Mutations at a nanobody interface with a Ligilactobacillus salivarius methyltransferase

The nanobody covered a surface where a strand ran beside helices, presenting backbone groups, hydrophobic side chains and scattered charges. This surface belonged to methylated-DNA--[protein]-cysteine S-methyltransferase, a DNA repair protein from Ligilactobacillus salivarius. All structures and outcomes were model predictions, and experiments might show different effects on binding.

Target sequence: MKKKNIGNVVLEKTVQWLDDYFKGNKPLIKDLPIKFKGTEFQLKVWNELLKIPYGSTISYKELGKIIFGEKNISSQAIGRAVSKNKLLVIVPCHRVIGSKGDLVGYAGGIDRKKYLLDHEK

Starting nanobody: QVQLQESGGGLVQPGGSLRLSCAASGTLASIDLIGWYRQAPGKERELVASINSVDITMYAESVEGRFTISRDNVKNTLYLQMNSLKPEDTAMYYCRDMDTGSWGQGTQVTVSS

Structure prediction before any mutation:
Amino acid sequence: MKKKNIGNVVLEKTVQWLDDYFKGNKPLIKDLPIKFKGTEFQLKVWNELLKIPYGSTISYKELGKIIFGEKNISSQAIGRAVSKNKLLVIVPCHRVIGSKGDLVGYAGGIDRKKYLLDHEK
Amino acid sequence: QVQLQESGGGLVQPGGSLRLSCAASGTLASIDLIGWYRQAPGKERELVASINSVDITMYAESVEGRFTISRDNVKNTLYLQMNSLKPEDTAMYYCRDMDTGSWGQGTQVTVSS
């Protein structure tokens, strides 16, 4: 039997967090030992995703404006960075939608995005 | 605007350790994303480590496992613990409020070969 290591502790905390989330609780991200890996641009996008409240959505355009203000960053670049989030559910990329309310895309599939959004209602 | 002042740099042998501090003039807890950058001679500034308001960290691949970013919101101080230092870690190290773009003045770290 393999000895328990730091990776196993992180996995156990993550499973518990997700269990709480799907039970309808609103577990806090600070309780997870999360680390980001990516570019500075991706980091800024993912950090802003964490600020989108449970049950709320924003558009890719609005997200870009919040992060970069007057700089003209394309919604496509924002969407690409959002799509590179590997911590689905925990980092709530599912809360970013198109300007007309369309789901656009989700790394876990549009059906799962719809489920998550409906879950948070 | 929050002002940032780095300290703790110096000369250290390879394999040694240093702890950098960044004192914030305002409330550190109000900064959403803050980090350490470094600039080696002839190179561009690069992000070394960052920490956000819920303590999610990011590290450059070259320092992961050796450096630890932390903050003390009571003392309004951001830290970078640097272990197992290498000559290639030699650089001017800067603290940055990544939300506003404000930089500190920098502190020199020199790892002698």
């Amino acid at each position: 039997m393999k000895k328990k290591n730091i990776g196993n502790v992180v996995l156990e905390k993550t499973v518990q967090w997700l269990d709480d989330y799907f039970k309808g609780n609103k577990p806090l991200i600070k309780d997870l030992p999360i680390k980001f890996k990516g570019t500075e641009f991706q980091l800024k996008v993912w950090n802003e995703l964490l600020k989108i409240p449970y049950g709320s959505t924003i558009s890719y355009k609005e997200l870009g404006k919040i992060i970069f203000g007057e700089k003209n960053i394309s919604s496509q670049a924002i969407g690409r960075a959002v799509s590179k989030n590997k911590l689905l559910v925990i980092v709530p990329c599912h809360r970013v939608i198109g300007s007309k309310g369309d789901l656009v895309g989700y790394a876990g599939g549009i059906d799962r995005k719809k489920y998550l959004l409906d879950h948070e209602k | 605007q929050v002002q940032l002042q780095e300290s703790g740099g110096g000369l250290v042998q390879p394999g040694g350790s240093l702890r950098l501090s960044c004192a914030a003039s305002g409330t550190l807890a109000s900064i959403d994303l803050i980090g350490w950058y470094r600039q080696a001679p002839g190179k561009e500034r690069e992000l070394v480590a960052s920490i956000n308001s819920v303590d999610i960290t990011m590290y450059a691949e070259s320092v992961e496992g050796r450096f630890t970013i932390s903050r003390d919101n009571v003392k309004n101080t951001l830290y970078l613990q640097m272990n197992s230092l290498k000559p290639e870690d030699t650089a001017m190290y800067y603290c940055r409020d990544m939300d506003t773009g404000s930089w500190g003045q920098g502190t020199q770290v020199t790892v002698s070969s």

Numbering ran sequentially along each chain rather than by an antibody scheme. All mutations were in the binder and were made on the current lead, initially the starting design.

Trial 1. Leu33Trp + Thr57Pro was predicted to be severely damaging. Leu33 in CDR1 had rested on target Leu43, and Thr57 in CDR2 had paired its backbone with target Phe36. No reliable pose emerged, perhaps because proline cannot donate a backbone hydrogen bond or because tryptophan was too bulky.

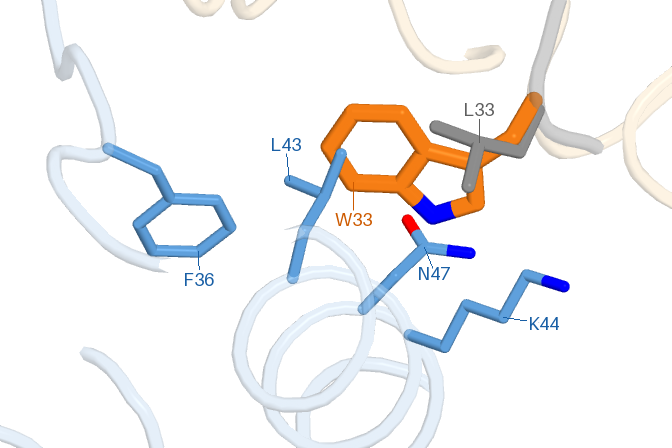
Leu33Trp overlaid on the earlier pose near target Leu43 and Asn47, with the old side chain gray, the new one orange and target residues blue. In every panel, a dashed line is a polar contact in that particular model; a bond that most other predictions lack is treated as absent in the text.

Trial 2. Leu33Trp + Ile56Val came out far behind in the prediction. Ile56 in CDR2 had lain against a hydrophobic patch of target Ile29, Ile34, Phe36 and Leu50. The variant could not be placed confidently, and the recurrence of Trp33 cast suspicion on its bulk.

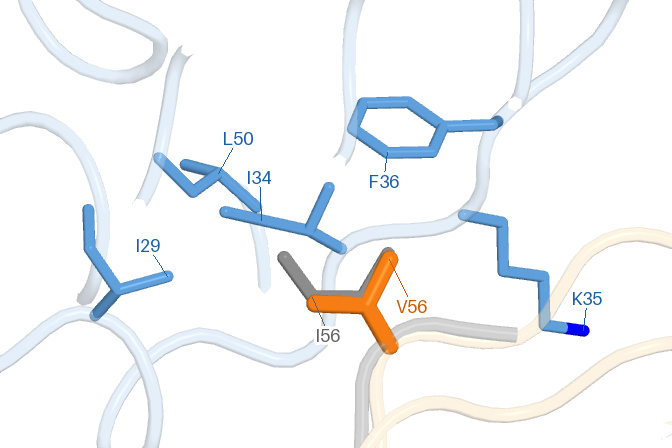
Ile56Val overlaid on the earlier pose near target Ile29, Ile34, Phe36 and Leu50.

Trial 3. With Ser50Leu + Tyr59Trp, the modelled interface improved. Both CDR2 positions had only grazed the target. Leu50 now packed against target Leu43, a suitable hydrophobic partner, while the Trp59 backbone hydrogen-bonded to target Phe36 and Gly38. Binder Leu33 and Met58 also reached target Asn47, although Ile56 left target Leu50. This pair was carried forward as the current lead.

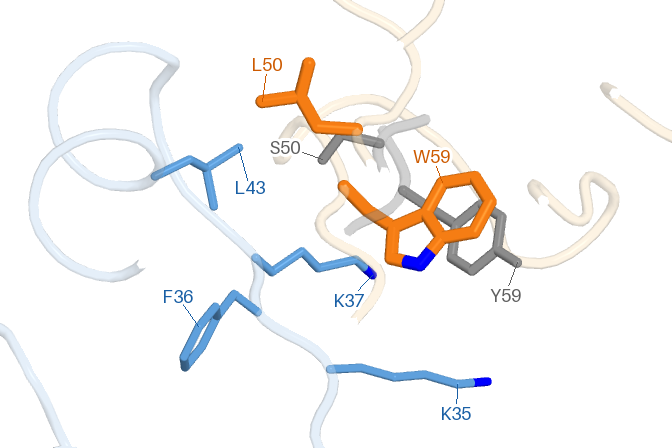
Ser50Leu + Tyr59Trp with target Lys35, Phe36, Lys37 and Leu43.

Trial 4. Asp32Glu + Met98Phe fell far behind in the prediction. Asp32 in CDR1 had formed a salt bridge with target Lys51 and a hydrogen bond with Asn47, while Met98 in CDR3 had brushed target Glu40 and Lys44. The pose became uncertain; the longer acid or the rigid ring may have fitted poorly.

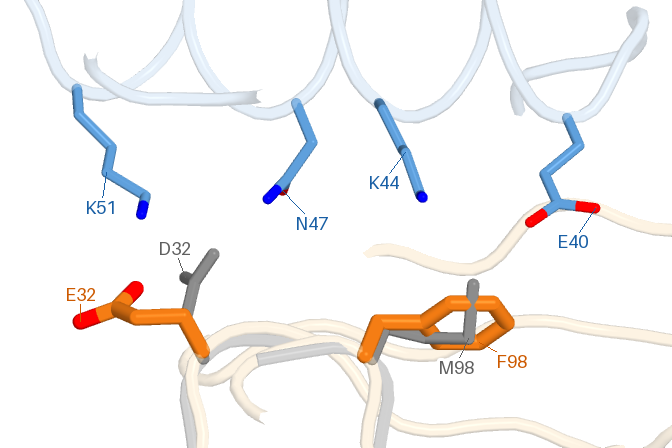
Asp32Glu + Met98Phe overlaid on the earlier pose near target Glu40, Lys44, Asn47 and Lys51.

Trial 5. Thr57Gln + Arg96Asp was predicted to be highly damaging, and no dependable pose remained. Arg96 in CDR3 had formed a salt bridge with target Glu40, which aspartate would be expected to repel. Glutamine also removed the strand-favoring branched side chain at position 57.

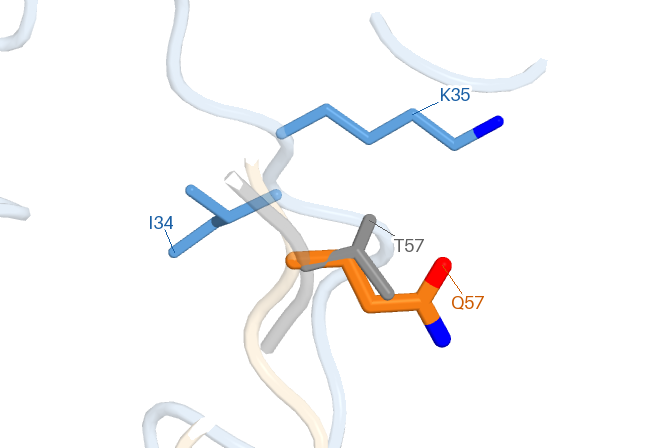
Thr57Gln overlaid on the earlier pose near target Ile34 and Lys35.

Trial 6. The modelled interface deteriorated sharply with Leu33Asn + Trp59Asn. Leu33 had contacted target Asn47, and Trp59 had paired with the target backbone. Smaller polar residues may have offered too little packing or strand support, and the binder was not confidently placed.

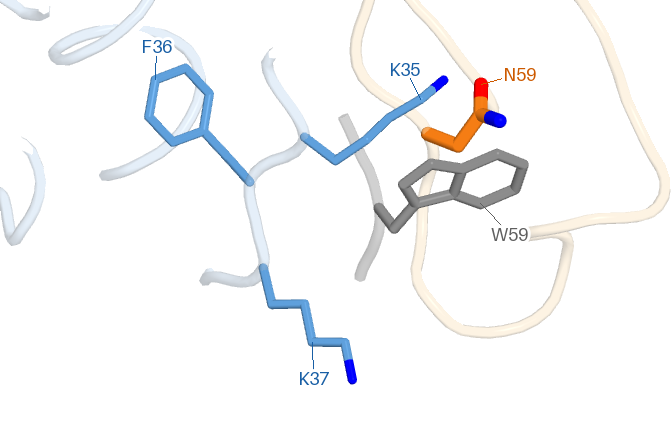
Trp59Asn with target Lys35, Phe36 and Lys37.

Trial 7. Asp32Asn + Trp59Tyr came out far behind in the prediction. Tyr59 kept the backbone bonds, but neutral Asn32 made no stable contact, forfeiting target Lys51 and Asn47. Binder Leu50 also left target Leu43. The lost salt bridge was a plausible cause.

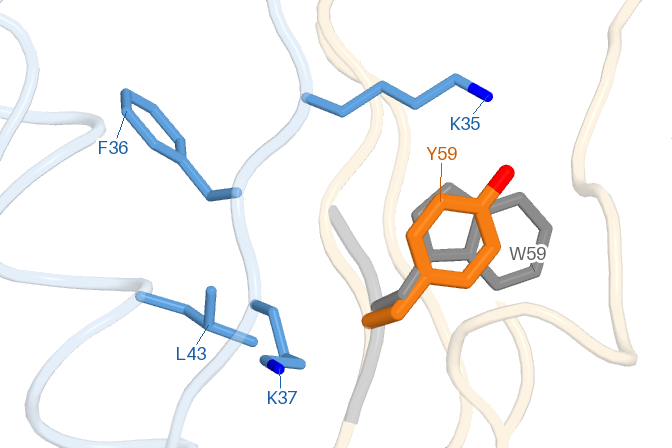
Trp59Tyr with target Lys35, Phe36, Lys37 and Leu43.

Trial 8. Ile56Thr + Thr57Ser was predicted to be damaging. Thr56 retained target Ile34 and Phe36 but lost Ile29, while Ser57 preserved the backbone bond to Phe36. A smaller, more polar residue probably suited the hydrophobic patch less well, though serine may also have loosened the strand.

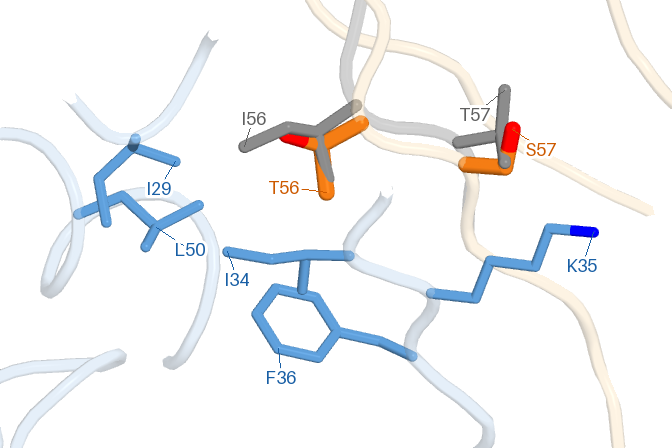
Ile56Thr + Thr57Ser with target Ile29, Ile34, Lys35 and Phe36.

Trial 9. With Ile56Leu + Met58Ile, the modelled interface deteriorated greatly. Met58 in CDR2 had spanned target Phe36, Leu43 and Asn47, next to the patch covered by Ile56. Both replacements were hydrophobic, yet no convincing pose resulted, suggesting that shape mattered here too.

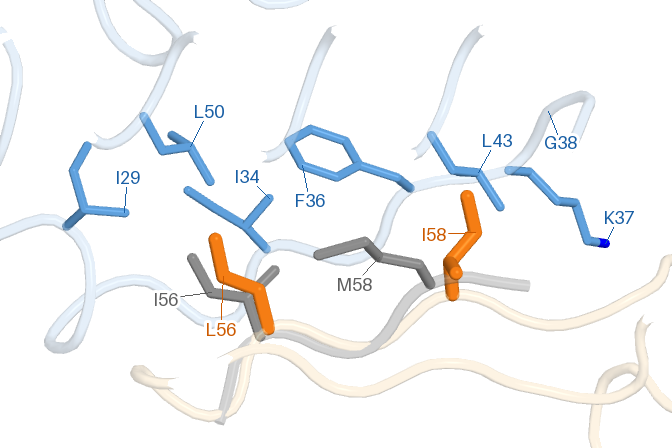
Ile56Leu + Met58Ile overlaid on the earlier pose near target Ile34, Phe36 and Leu43.

Trial 10. Leu50Phe + Asn52His was predicted to be strongly damaging. Binder Leu50 had touched target Leu43, and Asn52 in CDR2 had hydrogen-bonded to target Asn47. Placement became unreliable, possibly because the rings crowded the helix or histidine could not reproduce that bond.

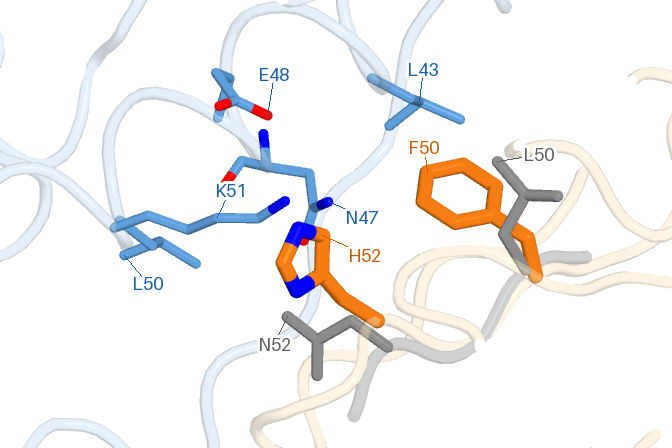
Leu50Phe + Asn52His overlaid on the earlier pose near target Leu43, Asn47 and Lys51.

Trial 11. Trp59Phe + Arg96His came out behind in the prediction. Phe59 maintained the backbone pairing, whereas His96, shorter than arginine and mostly neutral, lost the salt bridge to target Glu40. A new bridge from framework Glu64 to target Lys37 apparently did not compensate.

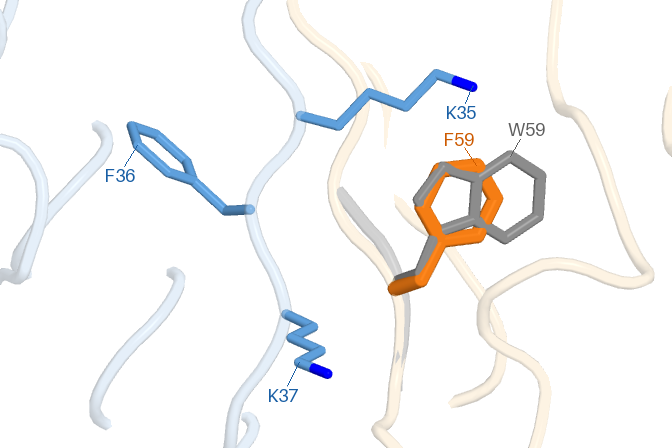
Trp59Phe with target Lys35, Phe36 and Lys37.

Trial 12. Under Asp32Arg + Thr57Ser, the modelled interface deteriorated severely, leaving no trustworthy pose. Arginine put a positive charge where aspartate had paired with target Lys51. Since Ser57 had kept its backbone bond in trial 8, charge reversal was the likelier cause.

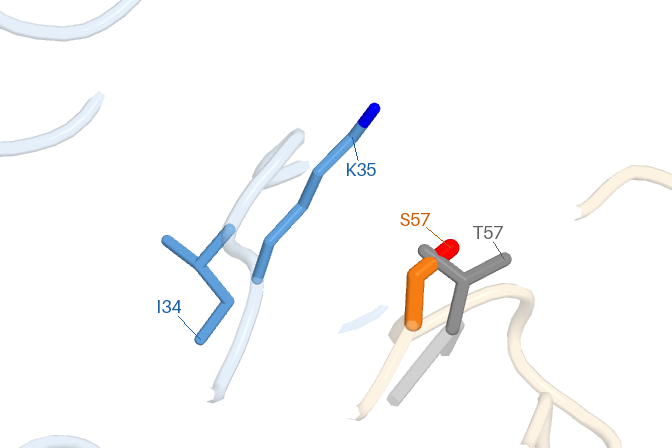
Thr57Ser with target Ile34 and Lys35.

Trial 13. Val54Met + Trp59Tyr was predicted to be advantageous. In CDR2, Met54 kept valine's contact with target Lys30 and extended to target Leu50, plausibly through its longer hydrophobic chain. Tyr59 retained its backbone bonds and leaned on target Lys35. Binder Asp32 lost its hydrogen bond to target Asn47, Leu33 eased away from the same residue, and binder Leu50 left target Leu43. The pair became the current lead, and its result pointed to Asn32 as the problem in trial 7.

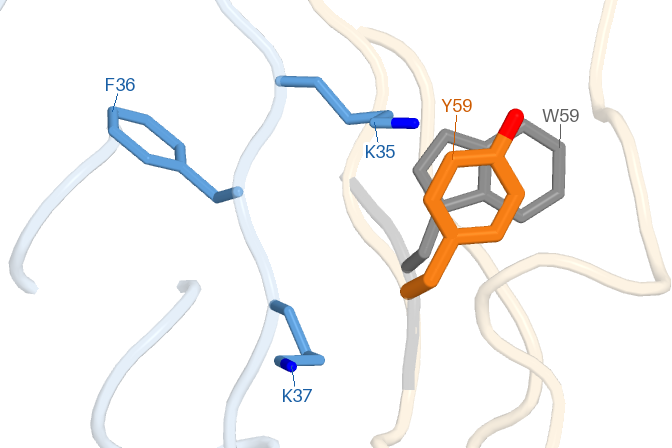
Trp59Tyr with target Lys35, Phe36 and Lys37.

Trial 14. Ile56Val + Tyr59Leu came out behind in the prediction. Val56 still touched target Ile34 and Phe36 and added target Leu50. Leu59 kept the backbone bonds but lost target Lys35, suggesting that a flat ring lay better along the lysine chain.

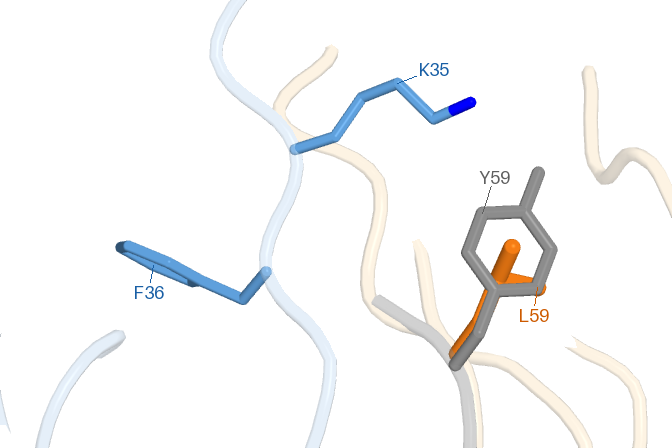
Tyr59Leu with target Lys35 and Phe36.

Trial 15. Leu33Thr + Met58Trp was predicted to be very damaging. Leu33 had only skimmed target Asn47, whereas Met58 had fitted among target Phe36, Leu43 and Asn47. The binder could not be positioned reliably, perhaps because the indole exceeded the space available to flexible methionine.

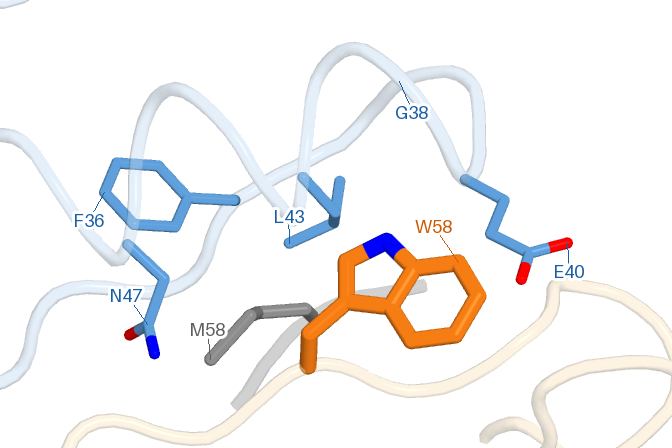
Met58Trp with target Phe36, Gly38, Glu40, Leu43 and Asn47.

Trial 16. The modelled interface deteriorated markedly with Leu50Asn + Ile56Lys, and no credible pose was found. Binder Leu50 had lacked a steady target contact, but Ile56 had covered target Ile34 and Phe36, where burying a charge would probably be costly.

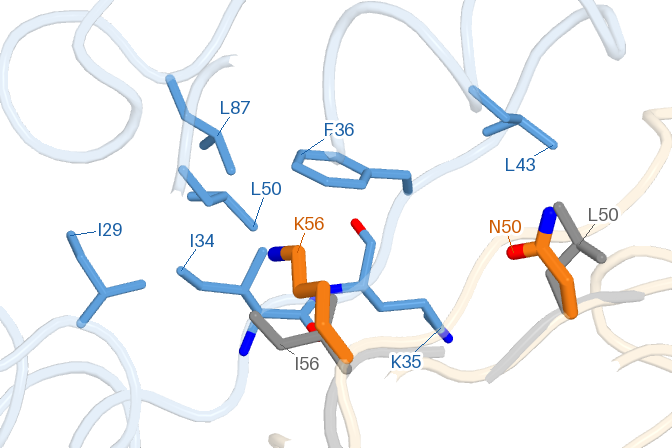
Leu50Asn + Ile56Lys overlaid on the earlier pose near target Ile34, Phe36 and Leu43.

Trial 17. Ile56Met + Thr57Glu came out far behind in the prediction. Met56 added target Ile29 and Leu50, and Glu57 gained a salt bridge to target Lys35 while keeping its backbone bond. These contacts did not explain the result, although both mutations removed branched residues that favor strands.

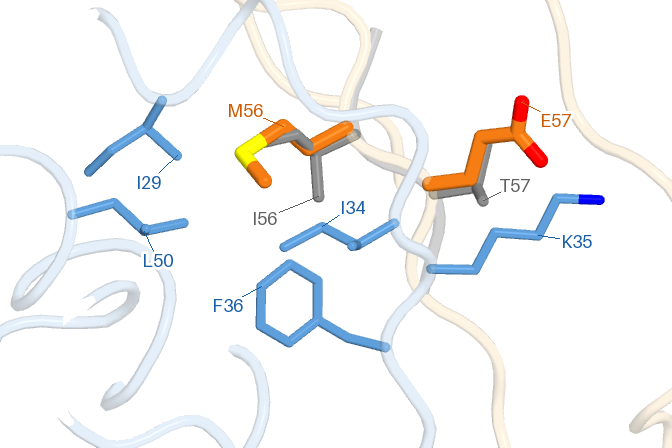
Ile56Met + Thr57Glu with target Ile29, Ile34, Lys35, Phe36 and Leu50.

Trial 18. Leu50Phe + Thr57Lys was predicted to be severely damaging. Phe50 gained packing against target Leu43 and Lys44, and Lys57 stayed paired with target Phe36. The contacts offered no clear reason, though repulsion between Lys57 and target Lys35 was possible.

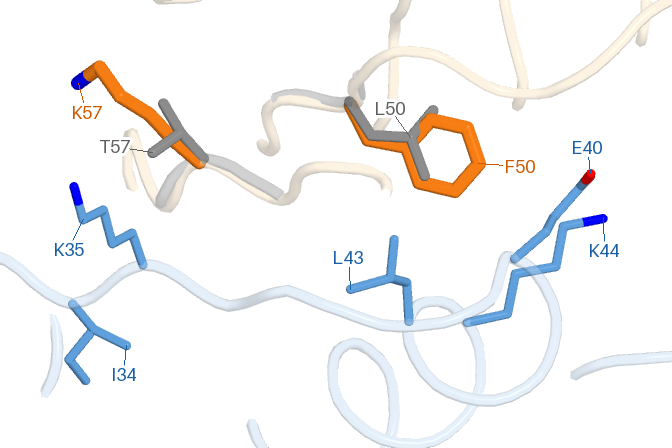
Leu50Phe + Thr57Lys with target Lys35, Glu40, Leu43 and Lys44.

Trial 19. With Leu50Lys + Tyr59Asp, the modelled interface deteriorated steeply and the pose was left unresolved. Aspartate removed the ring that had lain on target Lys35 and may have weakened the strand pairing. Lysine introduced a charge near hydrophobic target Leu43.

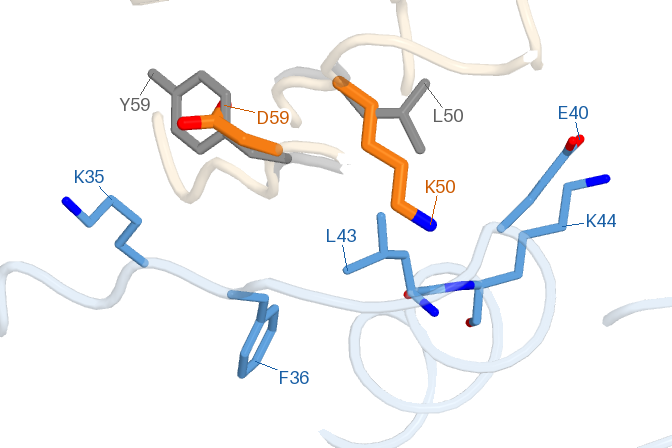
Leu50Lys + Tyr59Asp overlaid on the earlier pose near target Lys35, Phe36 and Leu43.

The best design was that of trial 13, which differed from the start by Ser50Leu + Val54Met, position 59 having returned to tyrosine. It came out far ahead of the start in the prediction, with moderate confidence in its interface.

Final nanobody: QVQLQESGGGLVQPGGSLRLSCAASGTLASIDLIGWYRQAPGKERELVALINSMDITMYAESVEGRFTISRDNVKNTLYLQMNSLKPEDTAMYYCRDMDTGSWGQGTQVTVSS

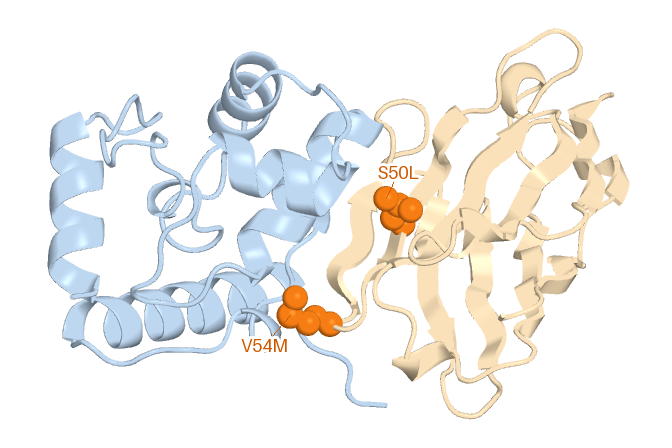
The final complex, with the target pale blue, the binder pale orange and side chains differing from the start as orange spheres.

Because mutations came in pairs, the preferences of single positions remained inferences. The predictions favored a CDR2 backbone paired with target Phe36 and Gly38, with threonine at binder position 57 and an aromatic residue at 59. They also favored well-fitted hydrophobic side chains: Ile56 on target Ile34 and Phe36, Met58 among target Phe36, Leu43 and Asn47, and Met54 on target Lys30 and Leu50. Leucine was retained at binder position 50, though it ended without a steady target contact.

Around this core, the favored design placed Asp32 against target Lys51, Asn52 against target Asn47, framework Tyr37 and Leu47 against target Glu40, and framework Glu61 and Glu64 beside target Lys37, with Glu64 also bridging to Lys35. Arg96 appeared worth keeping, although its salt bridge was not among the final contacts. The predictions disfavored variants that removed the charge at binder position 32 or 96, put polar residues at 56, put bulky rings at 33, 50 or 58, or replaced Thr57, even when new contacts appeared.